Researcher: What surface of the target does this nanobody cover? The target is an acyl carrier protein from Streptomyces: MSKVTDNLPDVDALGRAAAALVAEHLGLPEGEVRSARCLFDLPGFDSLAVIAVLEGLEERAGREVPAERIMPEAFESITSIAELFLPDRPAGPDVRQEDTV

The starting nanobody is: EVQLVESGGGVVQPGGSLRLSCAASGSIFRYEMMAWYRQAPGKQRELVALILSRGRIKSADSVKGRFTISRVNAKDTVYLQMNSLRPEDTALYYCYMMGDGYGGALEYWGQGTLVTVSS

The predicted pose of the binder on its target:
Amino acid sequence: MSKVTDNLPDVDALGRAAAALVAEHLGLPEGEVRSARCLFDLPGFDSLAVIAVLEGLEERAGREVPAERIMPEAFESITSIAELFLPDRPAGPDVRQEDTV
Amino acid sequence: EVQLVESGGGVVQPGGSLRLSCAASGSIFRYEMMAWYRQAPGKQRELVALILSRGRIKSADSVKGRFTISRVNAKDTVYLQMNSLRPEDTALYYCYMMGDGYGGALEYWGQGTLVTVSS
């Protein structure tokens, strides 16, 4: 329907998109890509694949990854790539305030 | 073996400027991505800026408008012009390059060059 309103942080959808982009770039089945422990071990996973995944996900998410998050380790797995587009770790229970003393 | 040789670090007063450079020696491959990372004492390493072979740049918000990354592909060299330096820019700055070799991407890191901004 509308692509502009689809900016929900859905890690599963981002992960599927990342795996599809890698698989398309490499000519491999998506299952092989998703099961890889390190993408850099996949045959043909090169610097252009890294750029293709980053830019392809930015287009689908409708936003750029904050530059501060771009560490080389982020491109080692589908999960870490998808996490680049999510907010930082969700707030823990420590945000609760009890100052009625 | 490829070696990244960094230079240009040093001690400078707030508001000053430095230019870092980094060249890949012994390289026979092209590098798609060249970048600078930094690590301040007690902090995690962070990207400062990256530049792709076609010229696309990404920079950390904390350095936008003050730092400019550039590269010379024929020399396998990346530069970081740092202006309006602040004490919080004090860190060990690492050069990073990712290129392609047989079987996929190859990643290279420099040894780091220290930048100290203090009065």

Modeller: It covers a patch of helices and adjoining loops, where exposed hydrophobic side chains lie among acidic ones. All the structures and outcomes here come from computation, not measurement. Residues are numbered sequentially along each chain, without an antibody scheme. Each trial is compared with its parent, the best design so far.

Researcher: What happens with M33I, D100S and E107D?

Modeller: The design ranks higher and becomes the parent. In CDR3, D100S removes a negative charge beside target D46, and the serine hydrogen bonds to both D46 and S47. In CDR1, I33 rests against target I51, which methionine only grazed. CDR3's D107 gives up a marginal contact with target P72. Hydrogen bonds also appear from binder E32 to target S47 and between the backbones of binder G103 and target G44. Relief of charge repulsion is plausible, but no substitution is isolated.

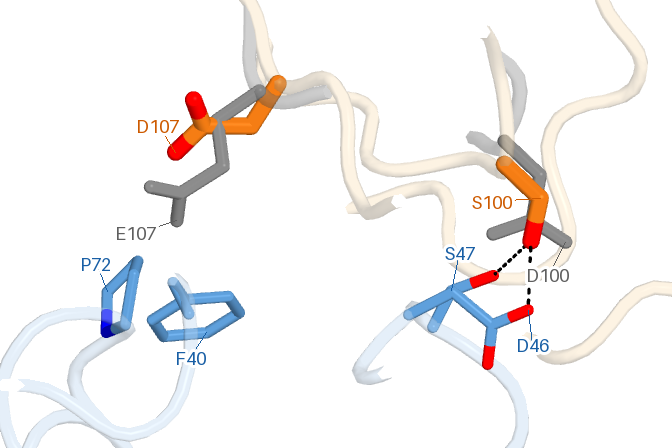
D100S and E107D near target F40, D46, S47 and P72, with old side chains gray, new ones orange and target residues blue. In every panel, a dashed line is a polar contact in that particular model; the text goes by what most predictions agree on, which may be fewer bonds.

Researcher: And E32D, in CDR1?

Modeller: It ranks higher and is kept. Aspartate retains the hydrogen bond to target S47 and the packing against S47 and L48, but no longer reaches I51. The shorter side chain may make the same bond with less flexibility to lose.

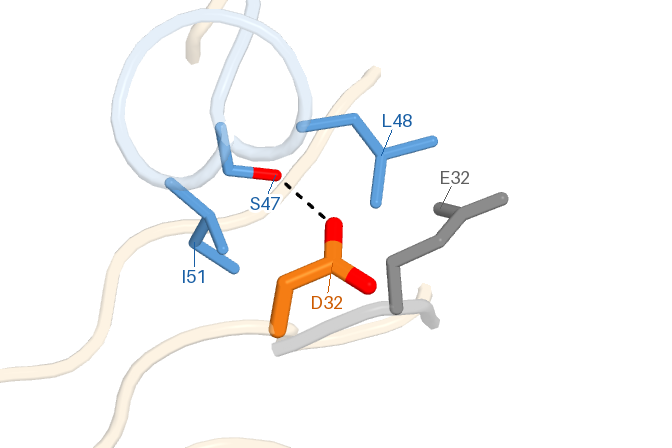
E32D beside target S47, L48 and I51.

Researcher: What about R54K, Y96V and S100R together?

Modeller: That combination ranks far lower, with no reliable binding pose. In the parent, CDR2's R54 forms a salt bridge with target E55, CDR3's Y96 lies against target P72, and S100 bonds to target D46 and S47. Arginine complements D46 in charge but may be too bulky, though either other substitution could be responsible.

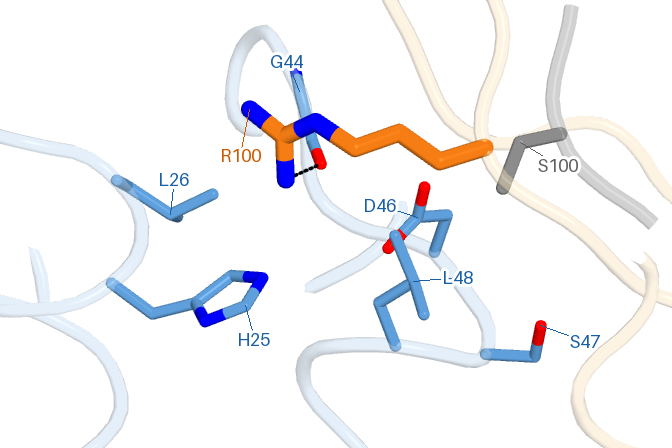
S100R with target G44, D46, S47 and L48 among the surrounding residues.

Researcher: How do I33V and S100E fare?

Modeller: They rank far lower. V33 still meets target I51 but loses V50. E100 puts a negative charge back beside target D46 and lacks serine's hydrogen bonds, while binder G103 loses its backbone bond to target G44. Repulsion and thinner packing may both contribute.

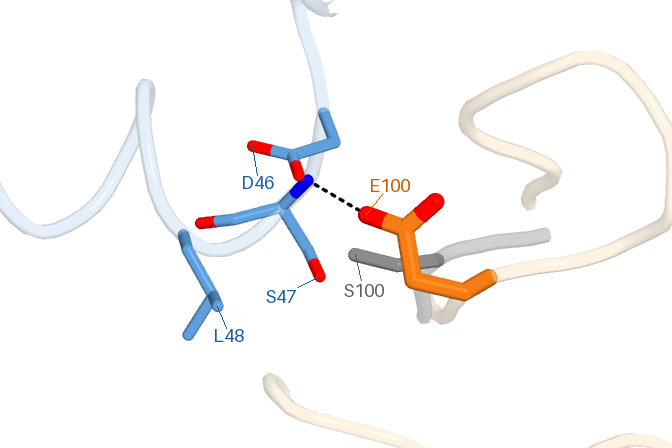
S100E next to target D46, S47 and L48.

Researcher: Suppose D32E, I33M and D107E restore those starting residues?

Modeller: The result ranks far below the parent. E32 keeps aspartate's contacts and E107 just brushes target P72, but M33 hardly reaches target I51, where isoleucine engaged both V50 and I51. Hydrogen bonds from binder S100 to target S47 and binder G103 to target G44 also go. So S100 appears insufficient without its accompanying substitutions.

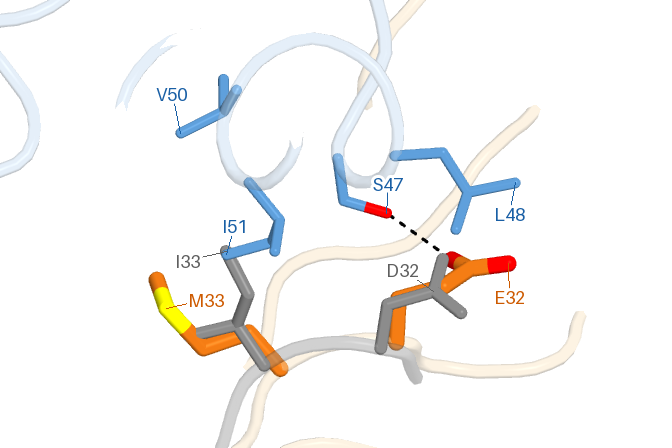
D32E and I33M facing target S47, L48, V50 and I51.

Researcher: What does K58W do in CDR2?

Modeller: On its own it ranks far lower, and the complex cannot be placed with confidence. The parent's lysine forms salt bridges with target E58 and E64 and leans on I70. Tryptophan has no charge to offer those acids, and its rigid ring may fit poorly.

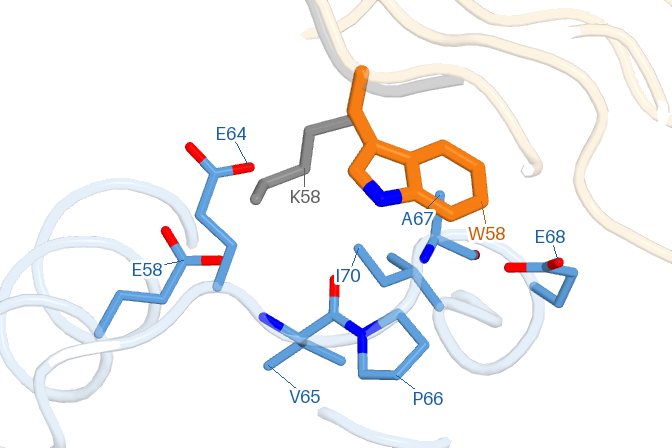
K58W laid onto the parent's pose, near target E58, E64, A67 and I70.

Researcher: And M34V in CDR1?

Modeller: The ranking is about the same, so the parent stays. Neither side chain holds a contact with the target. Binder S100 loses a hydrogen bond to target S47, which suggests that this bond alone is not decisive.

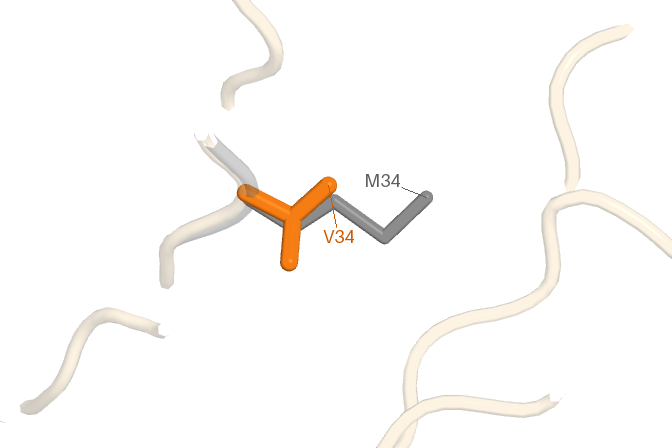
M34V, with no target residue close enough to draw.

Researcher: What comes of Y96V with A105R?

Modeller: The pair ranks far lower and yields no dependable pose. In the parent's CDR3, A105 nestles against target F40 and D46 while its backbone bonds to that of F45. Arginine may crowd this close approach, and valine may fall short of target P72, where Y96 rests. Their effects cannot be separated.

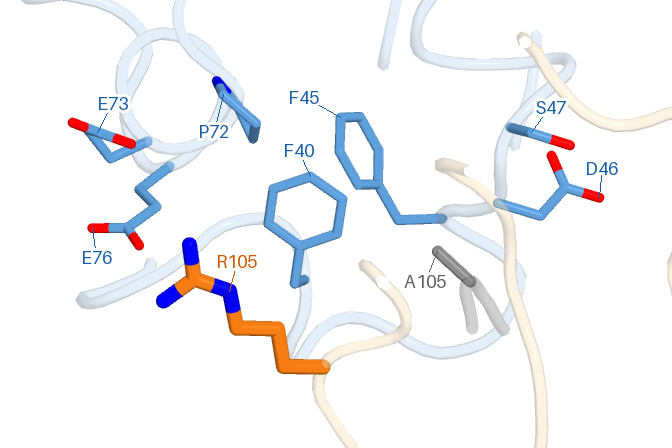
A105R laid onto the parent's pose, near target F40, F45, D46 and P72.

Researcher: How about Y31F, Y102G and L106V?

Modeller: This design ranks higher, and all three carry forward. Position 31 in CDR1 and positions 102 and 106 in CDR3 have no stable target contact before or after. Binder K58 gains packing against target L54. An effect on loop shape is possible, but the contacts leave the gain largely unexplained.

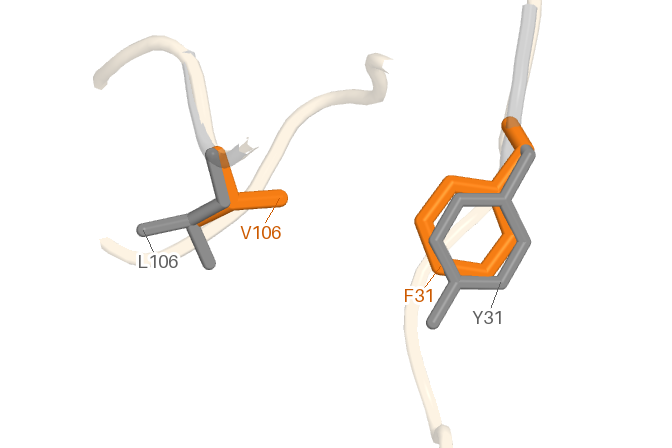
Y31F and L106V, with no target residue near enough to show.

Researcher: What is the effect of K58N?

Modeller: It ranks far lower. Asparagine still touches target I70 but loses L54 and the salt bridges to E58 and E64. Binder R56 also loses its bridge to target E64, and binder S100 its bond to target S47. Together with K58W, this suggests the position needs lysine's positive charge and flexible reach.

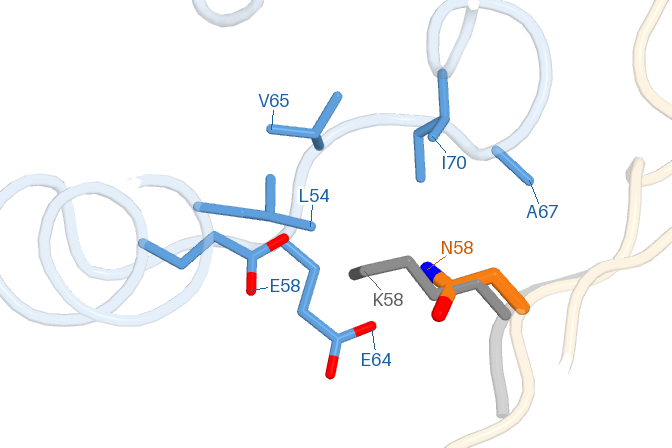
K58N among target L54, E58, E64 and I70.

Researcher: And S53I, also in CDR2?

Modeller: The rank is essentially unchanged, and the substitution is not kept. Neither residue engages the target consistently, so the added hydrophobic surface seems to have nothing to cover.

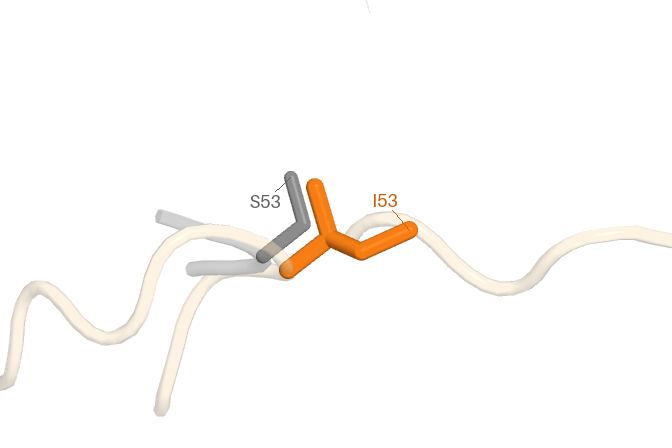
S53I, with no target residue within drawing range.

Researcher: What happens when L52W accompanies S100H?

Modeller: The design ranks far lower. In CDR2, W52 extends leucine's contact with target I51 to L54 and E55, but binder L50 and R56 stop packing against target I70 and E55, respectively. H100 touches target D46 and L48 without serine's hydrogen bonds, although binder G99 gains a backbone bond to target S47. The larger residues seem to add contacts by displacing more useful ones.

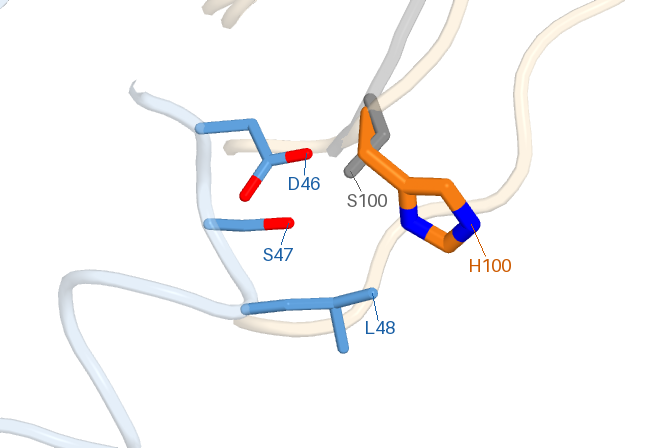
S100H beside target D46, S47 and L48.

Researcher: What about D32P and Y96F?

Modeller: They rank far lower, leaving the pose uncertain. Proline cannot supply the side-chain hydrogen bond that D32 makes to target S47, and it constrains the backbone. Phenylalanine keeps a ring that could meet target P72 but lacks tyrosine's hydroxyl. It looks milder, yet this trial cannot clear it.

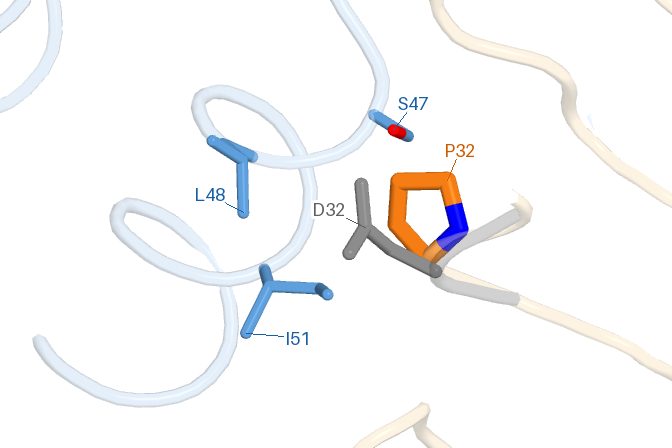
D32P laid onto the parent's pose, by target S47, L48 and I51.

Researcher: How do I33G, R56S and K58R turn out?

Modeller: Far lower in rank, with no trustworthy pose. Glycine removes the side chain covering target S47, V50 and I51. In CDR2, serine removes the charge that R56 presents to target E55, E58 and E64. K58R preserves the charge facing target E58 and E64, but the other losses obscure whether arginine fits.

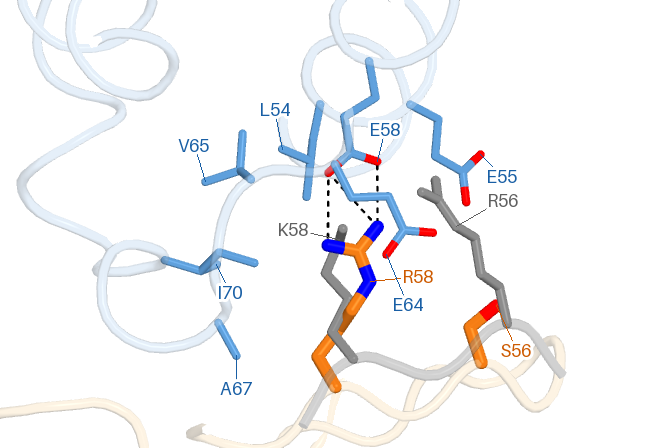
K58R and R56S near target E55, E58, E64 and I70.

Researcher: And M34V combined with R54G?

Modeller: The pair ranks higher and gives a new parent. Neither position has a lasting target contact before or after, as R54 no longer bridges to target E55 in this trial's parent. Binder L52 gains packing against E55. Since M34V was neutral earlier, glycine may be letting CDR2 settle, but that comparison involved a different parent.

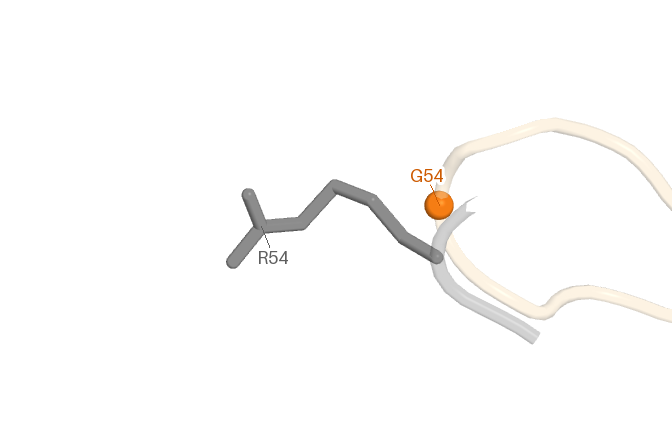
R54G, with no target residue close enough to appear.

Researcher: What do L50Y, L52G and S53D do to CDR2?

Modeller: They rank far lower, and no clear pose emerges. In the parent, L50 covers target I70, L52 meets target I51 and E55, and S53 skims target L48 and I51. Tyrosine may crowd, glycine removes packing, and aspartate brings negative charge toward an acidic target. Any of these could contribute.

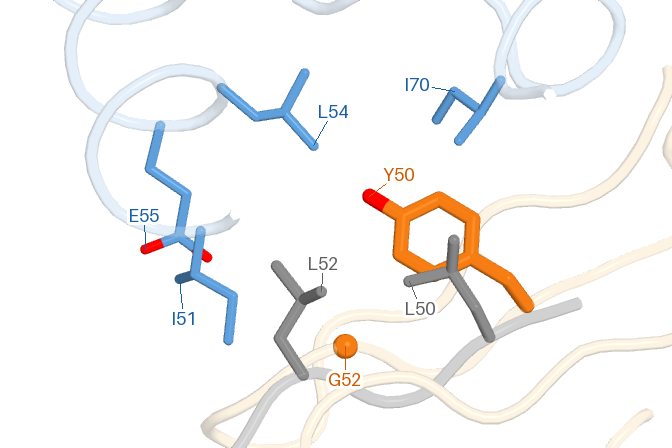
L50Y and L52G opposite target I51, L54, E55 and I70.

Researcher: And Y96L, M98H and A105N in CDR3?

Modeller: This variant ranks far below the parent and has no convincing pose. The parent's Y96 sits against target P72, M98 against target F40 and S47, and A105 against target F40 and D46. More polar side chains may suit F40's ring poorly, and leucine gives up the aromatic face beside the proline.

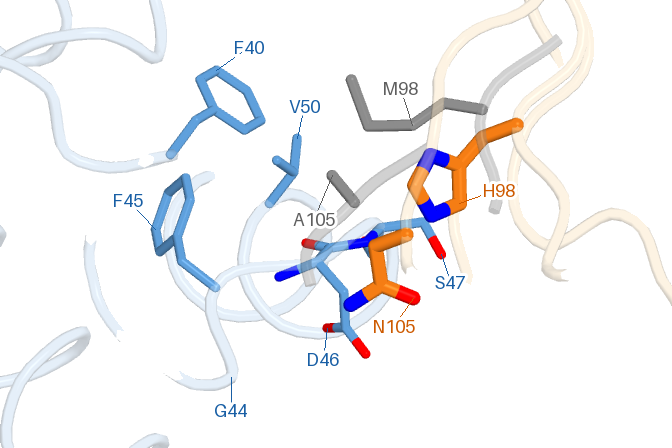
A105N and M98H laid onto the parent's pose, near target F40, F45, D46 and S47.

Researcher: Which design is best overall?

Modeller: The one from the M34V and R54G trial, which ranks far higher than the start and has a confidently predicted interface. It carries Y31F, E32D, M33I, M34V, R54G, D100S, Y102G, L106V and E107D.

Its sequence is: EVQLVESGGGVVQPGGSLRLSCAASGSIFRFDIVAWYRQAPGKQRELVALILSGGRIKSADSVKGRFTISRVNAKDTVYLQMNSLRPEDTALYYCYMMGSGGGGAVDYWGQGTLVTVSS

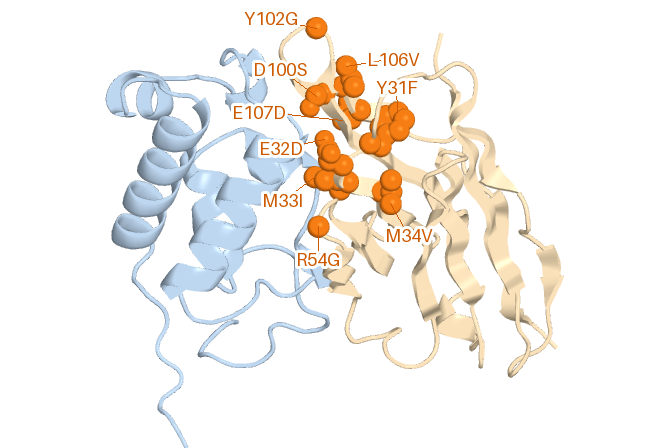
The whole final complex, with the target pale blue, the binder pale orange and side chains that differ from the start as orange spheres.

Researcher: So what does this target want from a binder?

Modeller: The predictions favor long, positive side chains facing target E55, E58 and E64, supplied by binder R56 and K58, with the clearest evidence for K58. Around target D46 and S47 they favor short hydrogen-bonding residues, binder D32 and an uncharged S100. Small G103 and A105 bring the binder's backbone against target G44 and F45.

Hydrophobic binder residues cover much of the rest: I33 and L52 on target I51, L50 on I70, M98 on F40, and aromatic Y96 on P72. Support for these comes from combined substitutions. The binder's framework Y37, R45 and W109 meet the target's I70 to P72 stretch but were never varied.

The predictions argue against an acid at binder position 100, removing the charge at 58, and probably extra bulk at 100 or 105. They also leave room for gains at loop positions that make no direct contact with the target.